The target was the resolvase/invertase-type recombinase catalytic domain-containing protein from Streptomyces.

Target sequence: MSPSTGQTSWMGQDNEVEAWMRGRTMRPVTNRGLYLRRKREQNNAVALETPVKRKRRIIAYALTEAGGQVNHTMAAVRHLIAEQGYDVVHELTDVHAPHTPLRRPGWAEARRLVGTGFADGIAALNREAVSLRDDEYEEELRWLGDRPALLLLVIHEAAA

Starting minibinder sequence: NKKLKKKIKKMMEKILKEKITILTHAIARYRANPTEENIKLKAIAIKALDQAIKELVEVFALP

Predicted complex (target, then binder):
Amino acid sequence: MSPSTGQTSWMGQDNEVEAWMRGRTMRPVTNRGLYLRRKREQNNAVALETPVKRKRRIIAYALTEAGGQVNHTMAAVRHLIAEQGYDVVHELTDVHAPHTPLRRPGWAEARRLVGTGFADGIAALNREAVSLRDDEYEEELRWLGDRPALLLLVIHEAAA
Amino acid sequence: NKKLKKKIKKMMEKILKEKITILTHAIARYRANPTEENIKLKAIAIKALDQAIKELVEVFALP
Repeated sequence: MSPSTGQTSWMGQDNEVEAWMRGRTMRPVTNRGLYLRRKREQNNAVALETPVKRKRRIIAYALTEAGGQVNHTMAAVRHLIAEQGYDVVHELTDVHAPHTPLRRPGWAEARRLVGTGFADGIAALNREAVSLRDDEYEEELRWLGDRPALLLLVIHEAAA
Repeated sequence: NKKLKKKIKKMMEKILKEKITILTHAIARYRANPTEENIKLKAIAIKALDQAIKELVEVFALP
């Protein structure tokens, strides 16, 4: 059941694709990952309960490593925001830092804009753009949920 | 083909998750011990993730 392209940039045969999908890459999601995804989804549902007569305004946030490029990440994040029918109101970036999200100037500014009511939420590539640590990520989810504000991710916390 | 585009998008998302996992491990190794080898591994993981993101963006543009 090969794709009709005849060109395989990452896999060879249909049997290899099926083996890859069934192999060690098909792992059950963790309970922690499911909890964090559900918390984000619940926060988003609460934020959307209040109708607005304007497009929601979302900050596009990108975290890059030193020596990395941010432009592709930002393009993916912008696409997500547009796909939902929302407006990009700011694009903020940080270069990786090992500290809490609030010590990153871009994330701190995004929080300030959400906190003042200027922005309705933040979008990022993945949860790791917020924090590599589950406790820090959960704290950011709690803070955003208390506004309430959206957090949109191009790549979700848990595999489907 | 709409069905094909969705399949490709799901495969790309799985590839992206793998690249994110690899980079996360490379960052942890670099932070614990910033050897020349760990700096190189981190740089390779960054480049691989960036390429995968670029390819996903290209899939978004498909009709």

All structures and binding outcomes described here were computed predictions, not measurements.

## Mutant 1: M11K

With M11K in place, the binder appeared to match the starting design in predicted affinity. Position 11, in the binder's first helix, made no consistent contact with the target as either methionine or lysine, which probably explained why an added charge mattered so little. The change was not kept.

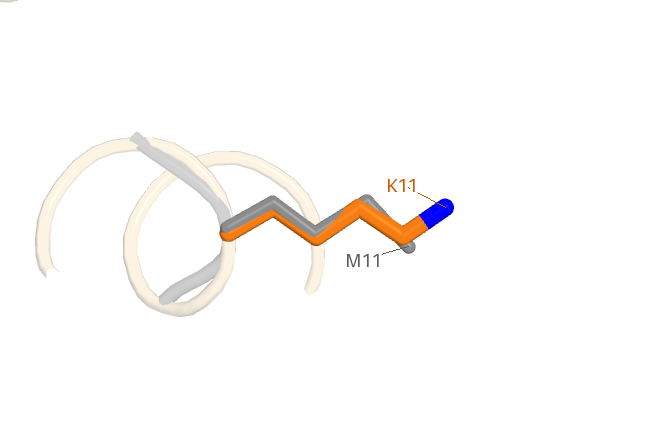
M11K, with the old side chain in gray and the new in orange; target residues, blue in other close-ups, were too distant to draw. Dashes in these pictures mark polar contacts in a single prediction; only those that persist from model to model count as bonds in the text.

## Mutant 2: K42A

Adding K42A to the starting design was predicted to make binding far weaker. K42, in the second helix, had formed a salt bridge with the target's E65, and without it no reliable complex emerged. Alanine offered neither the reach nor a polar group to engage that carboxylate, a likely reason for the loss.

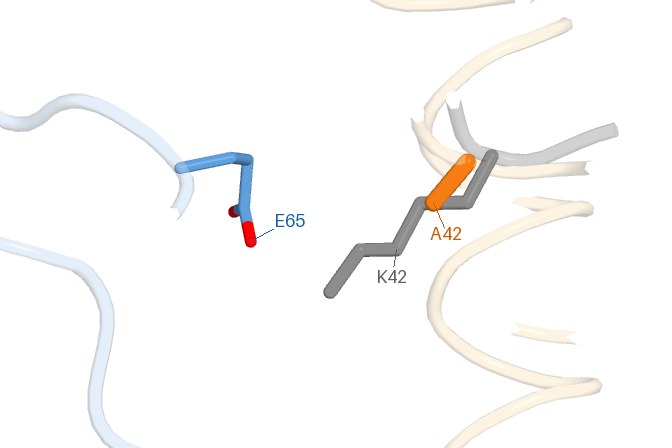
K42A beside target E65, overlaid on the earlier pose.

## Mutant 3: D50L

The binder was modified through D50L, and its predicted affinity fell steeply. D50, in the second helix, had rested against target Q69 and hydrogen-bonded to target H72. The mutant could not be placed on the target with confidence. Leucine's side chain could form no hydrogen bond, suggesting that this polar patch needed a polar partner.

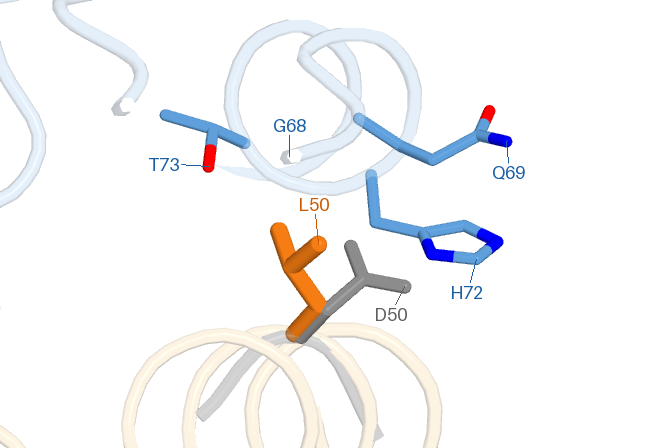
D50L overlaid on the earlier pose, with target G68, Q69, H72 and T73.

## Mutant 4: K17M, D50V, K54Q

With K17M, D50V and K54Q, computed affinity dropped far below that of the starting design. K17, in the first helix, had lain against target I155, while D50 and K54, in the second, had both met target H72. No convincing bound arrangement remained. Losing the aspartate's hydrogen bond again was a plausible cause, although the three effects could not be separated.

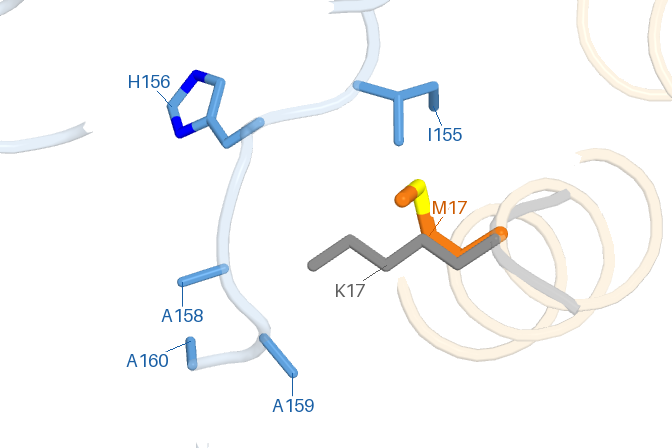
K17M overlaid on the earlier pose, near target I155, H156 and A158.

## Mutant 5: K54Y

Carrying K54Y, the binder was predicted to bind far worse than the starting design. The flexible lysine had leaned on target H72, whereas tyrosine left the binder's placement uncertain. A rigid ring may have fitted poorly there, or the positive charge may have mattered; the contacts did not settle which.

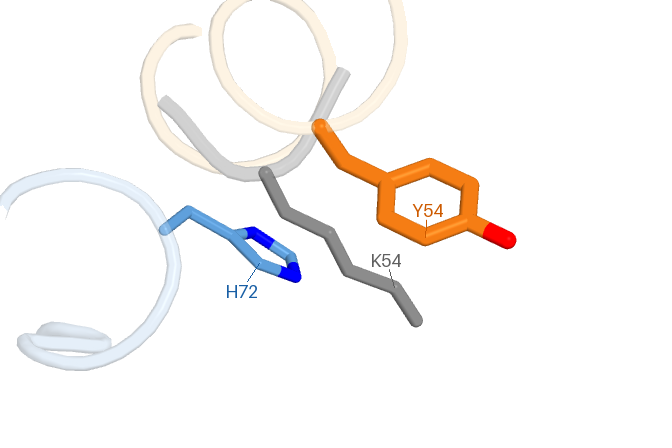
K54Y next to target H72.

## Mutant 6: K17Y, T24I, I53K

Summed up briefly, the prediction for K17Y, T24I and I53K was much worse. The original residues had touched the target at I155, at L132, and at H72 and L125, respectively, and the mutant gave no trustworthy complex. Putting a charged lysine beside the target's nonpolar L125 may have been costly, but none of these changes was tested alone.

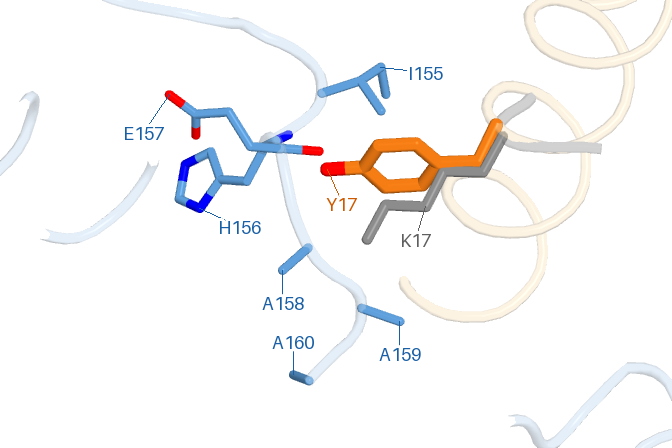
K17Y overlaid on the earlier pose, along target I155 to A160.

## Mutant 7: K17R

With K17R in place, the binder was predicted to outbind the starting design by a wide margin. Arginine preserved the lysine's contact with target I155 and added a hydrogen bond to the backbone of target H156. Its longer side chain, tipped with several hydrogen-bond donors, probably reached that backbone more readily while keeping the same charge. This mutant became the best design so far, and K17R was carried forward.

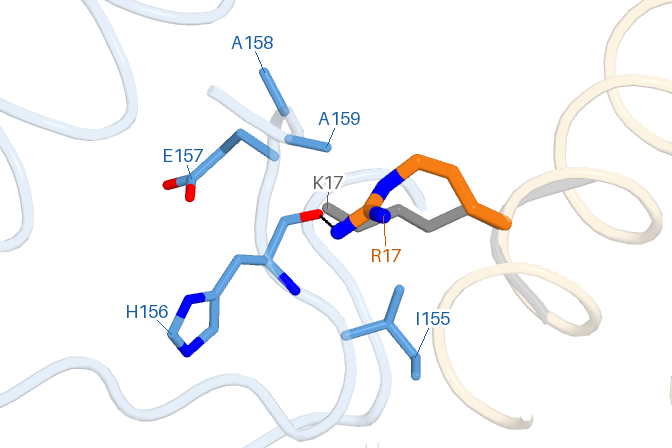
K17R with target I155 to A159, the old binder overlaid on the new pose.

## Mutant 8: I27R, E55K, A61Y

Adding I27R, E55K and A61Y to the best design so far made modelled binding far weaker. In that design I27, in the first helix, had touched target E65, while E55 and A61, in the second, had no regular partners. Arginine seemed a natural match for glutamate, yet the mutant had no dependable placement. The contacts did not explain this loss.

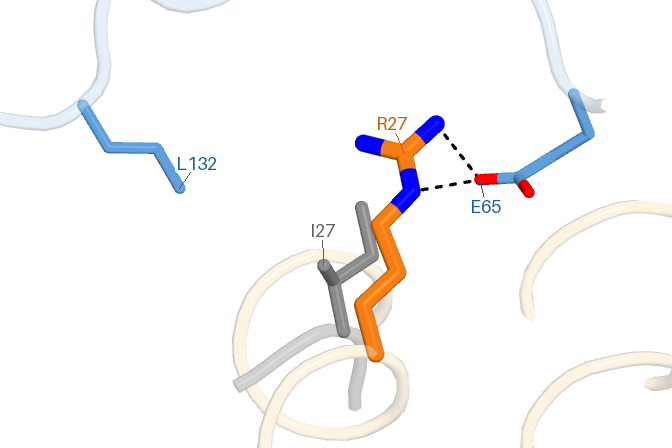
I27R near target E65 and L132.

## Mutant 9: L16M, H25S, D50H

The binder was altered through L16M, H25S and D50H, and its expected affinity fell sharply. In the first helix, M16 retained leucine's contact with target I155, and position 25 only grazed the target before and after. H50 lay against target G68 and Q69 but lacked the aspartate's hydrogen bond to H72. Elsewhere, the binder's R17 exchanged target I155 for A158. The missing hydrogen bond fitted the earlier losses at position 50, without proving the cause.

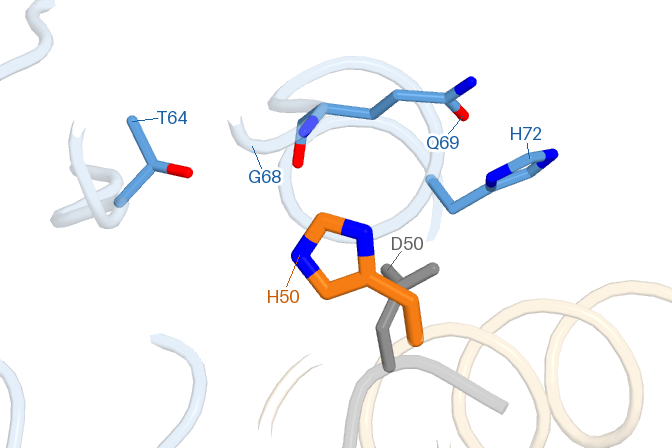
D50H among target T64, G68, Q69 and H72.

## Mutant 10: I27R, K42Y, A48Q

With I27R, K42Y and A48Q, predicted affinity rose above that of the best design so far. Where I27 had simply touched target E65, R27 added a salt bridge to it and a hydrogen bond to target H96. Y42 stayed against E65, replacing the lysine's salt bridge with a hydrogen bond. In the second helix, Q48 reached target M21, whereas alanine had lacked a partner.

The binder's T21, L23 and A26 also gained contacts with target M26, E65 and W20, respectively, while its E13 and I20 lost target I155 and its R31 lost target P98. Arginine may have taken over the pairing with E65's charge, but I27R had also appeared in a much weaker mutant, so the credit belonged to the combination. All three changes were carried forward.

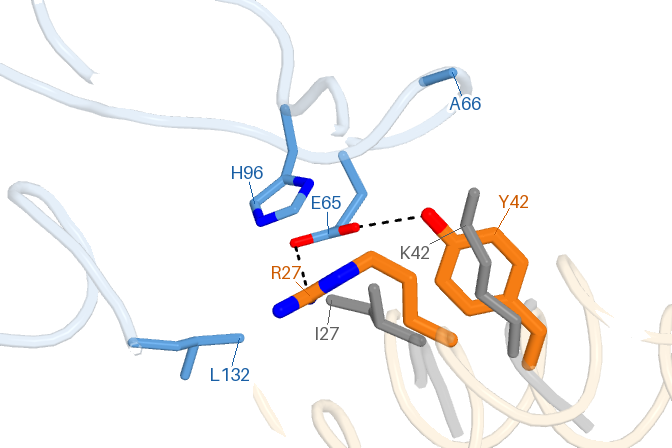
I27R and K42Y with target E65, A66, H96 and L132.

## Mutant 11: R27N, A45V, I46H

Carrying R27N, A45V and I46H, the binder was expected to bind far worse than the best design so far. The short, neutral N27 lost the arginine's links to target E65 and H96. In the second helix, H46 only brushed E65, where isoleucine had sat snugly, and position 45 remained marginal to target M21. The binder's T21 and L23 also lost contacts. A loosened hold around E65 seemed the likeliest explanation.

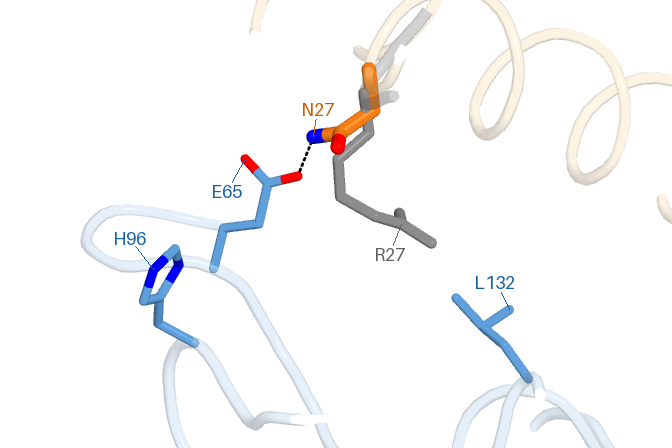
R27N with target E65, H96 and L132.

## Mutant 12: L16E, R27M, F60Y

In short, the computed verdict on L16E, R27M and F60Y was far worse. No credible complex was obtained, leaving only the old contacts as clues. L16E put a charge where leucine had met the target's nonpolar I155, and R27M removed the group that had bonded to target E65 and H96. F60Y added a hydroxyl to a ring that had lain against target A76 and H79. Any of these could have contributed.

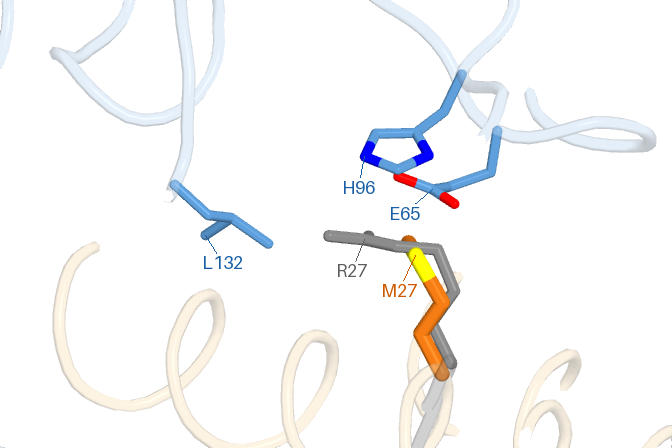
R27M overlaid on the earlier pose, near target E65, H96 and L132.

## Mutant 13: I20T, I53V, F60L

With I20T, I53V and F60L in place, the modelled binder roughly matched the best design so far. T20, in the first helix, stayed against target E128 and turned a packing contact with target N126 into a hydrogen bond. The smaller V53 kept target H72 but lost L125, and L60 kept target H79 but lost A76. The binder's E13 regained target I155. Gains and losses may have balanced, or each may have been minor. The changes were not kept.

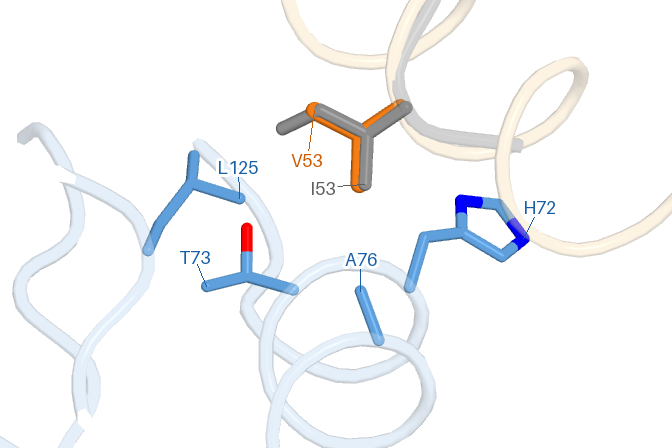
I53V among target H72, T73, A76 and L125.

## Mutant 14: E55K

Adding E55K made essentially no difference to predicted binding, and it was not retained. Neither side chain engaged the target consistently, which probably made the charge reversal tolerable, although the binder's L41 lost its contact with target M21. This suggested that E55K alone had not caused the drop in mutant 8, albeit in a different background.

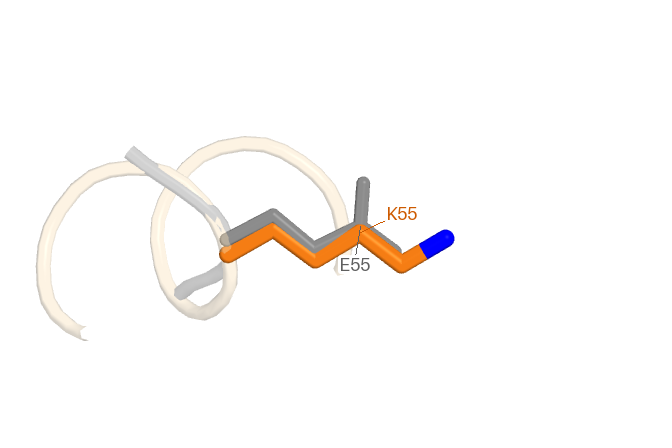
E55K, with no target residue near enough to draw.

## Mutant 15: E18D, I20R, R27K

The first helix was modified through E18D, I20R and R27K, and computed affinity fell a long way. The binder sat differently on the target. D18 lost the glutamate's contact with target T25, and R20 left target N126 and E128 to skim T25, M26 and A160. K27 held neither target E65 nor H96. Positive charge at position 27 was thus insufficient here, though the other changes may have moved it out of reach.

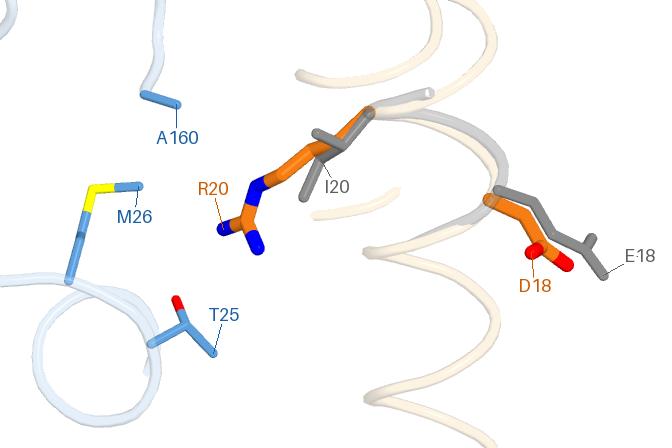
I20R and E18D with target T25, M26 and A160, the old binder overlaid on the new pose.

## Mutant 16: D50L, V57A, F60V

With D50L, V57A and F60V, predicted affinity dropped heavily, and the bound position became uncertain. In the best design so far, D50 had hydrogen-bonded to both Q69 and H72 of the target. Farther along the second helix, V57 had covered target A75 and A76, and F60 target A76 and H79. Shrinking those side chains may have hurt, but D50L alone had already been very damaging in the starting design.

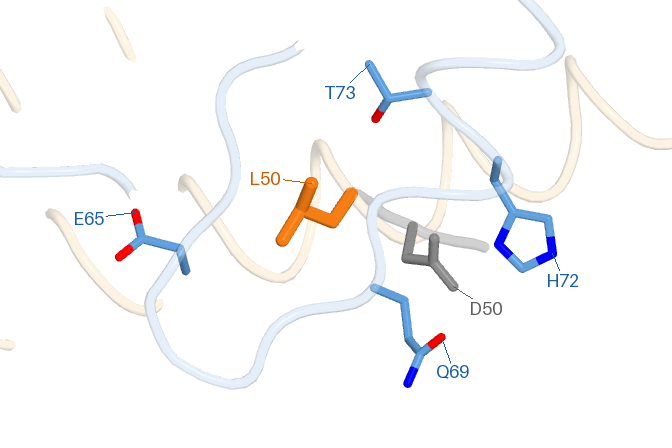
D50L with target E65, Q69, H72 and T73.

## Mutant 17: F60L

Carrying F60L, the binder was predicted to bind much like the best design so far. Leucine maintained the contact with target H79 but not A76, and the binder's L41 lost target M21. As in mutant 13, a sizeable nonpolar side chain seemed sufficient without an aromatic ring. The change was not kept.

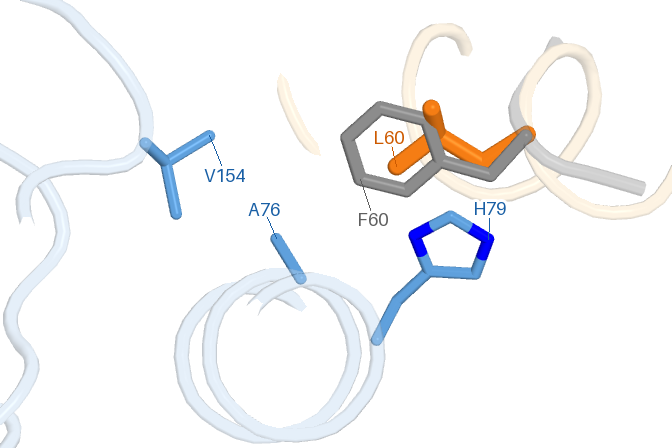
F60L beside target A76, H79 and V154.

## What the predictions favored

The best design overall was mutant 10, which carried K17R, I27R, K42Y and A48Q. Its interface was modelled with confidence, and its predicted binding was far better than that of the starting design.

Final sequence: NKKLKKKIKKMMEKILREKITILTHARARYRANPTEENIKLYAIAIKQLDQAIKELVEVFALP

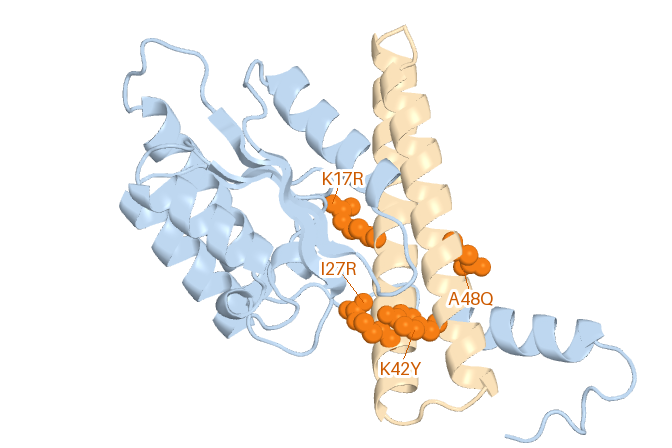
The final complex, with the target pale blue, the binder pale orange and the side chains changed by K17R, I27R, K42Y and A48Q as orange spheres.

The predictions most clearly favored arginine at binder position 17, lying against target I155 and bonding to the backbone of H156. They also favored aspartate at 50, hydrogen-bonded to target Q69 and H72, and lysine over tyrosine at 54, beside H72. Target E65 appeared to want long side chains with polar tips, supplied by the binder's R27 and Y42, with R27 also reaching target H96. Those two changes and Q48, against target M21, were supported only as a set.

Nonpolar binder residues at 16, 46, 53, 57 and 60 provided packing around these polar contacts. Leucine was tolerated at 60, alone or together with threonine at 20 and valine at 53, and positions 11 and 55 accepted lysine without predicted gain.

The clearest changes to avoid were K42A, D50L and K54Y, each of which sharply weakened predicted binding by itself. More broadly, every mutant that replaced D50 or R27 fared far worse, although R27 was never replaced alone. The predictions therefore favored preserving the binder's polar partners for target E65 and H72.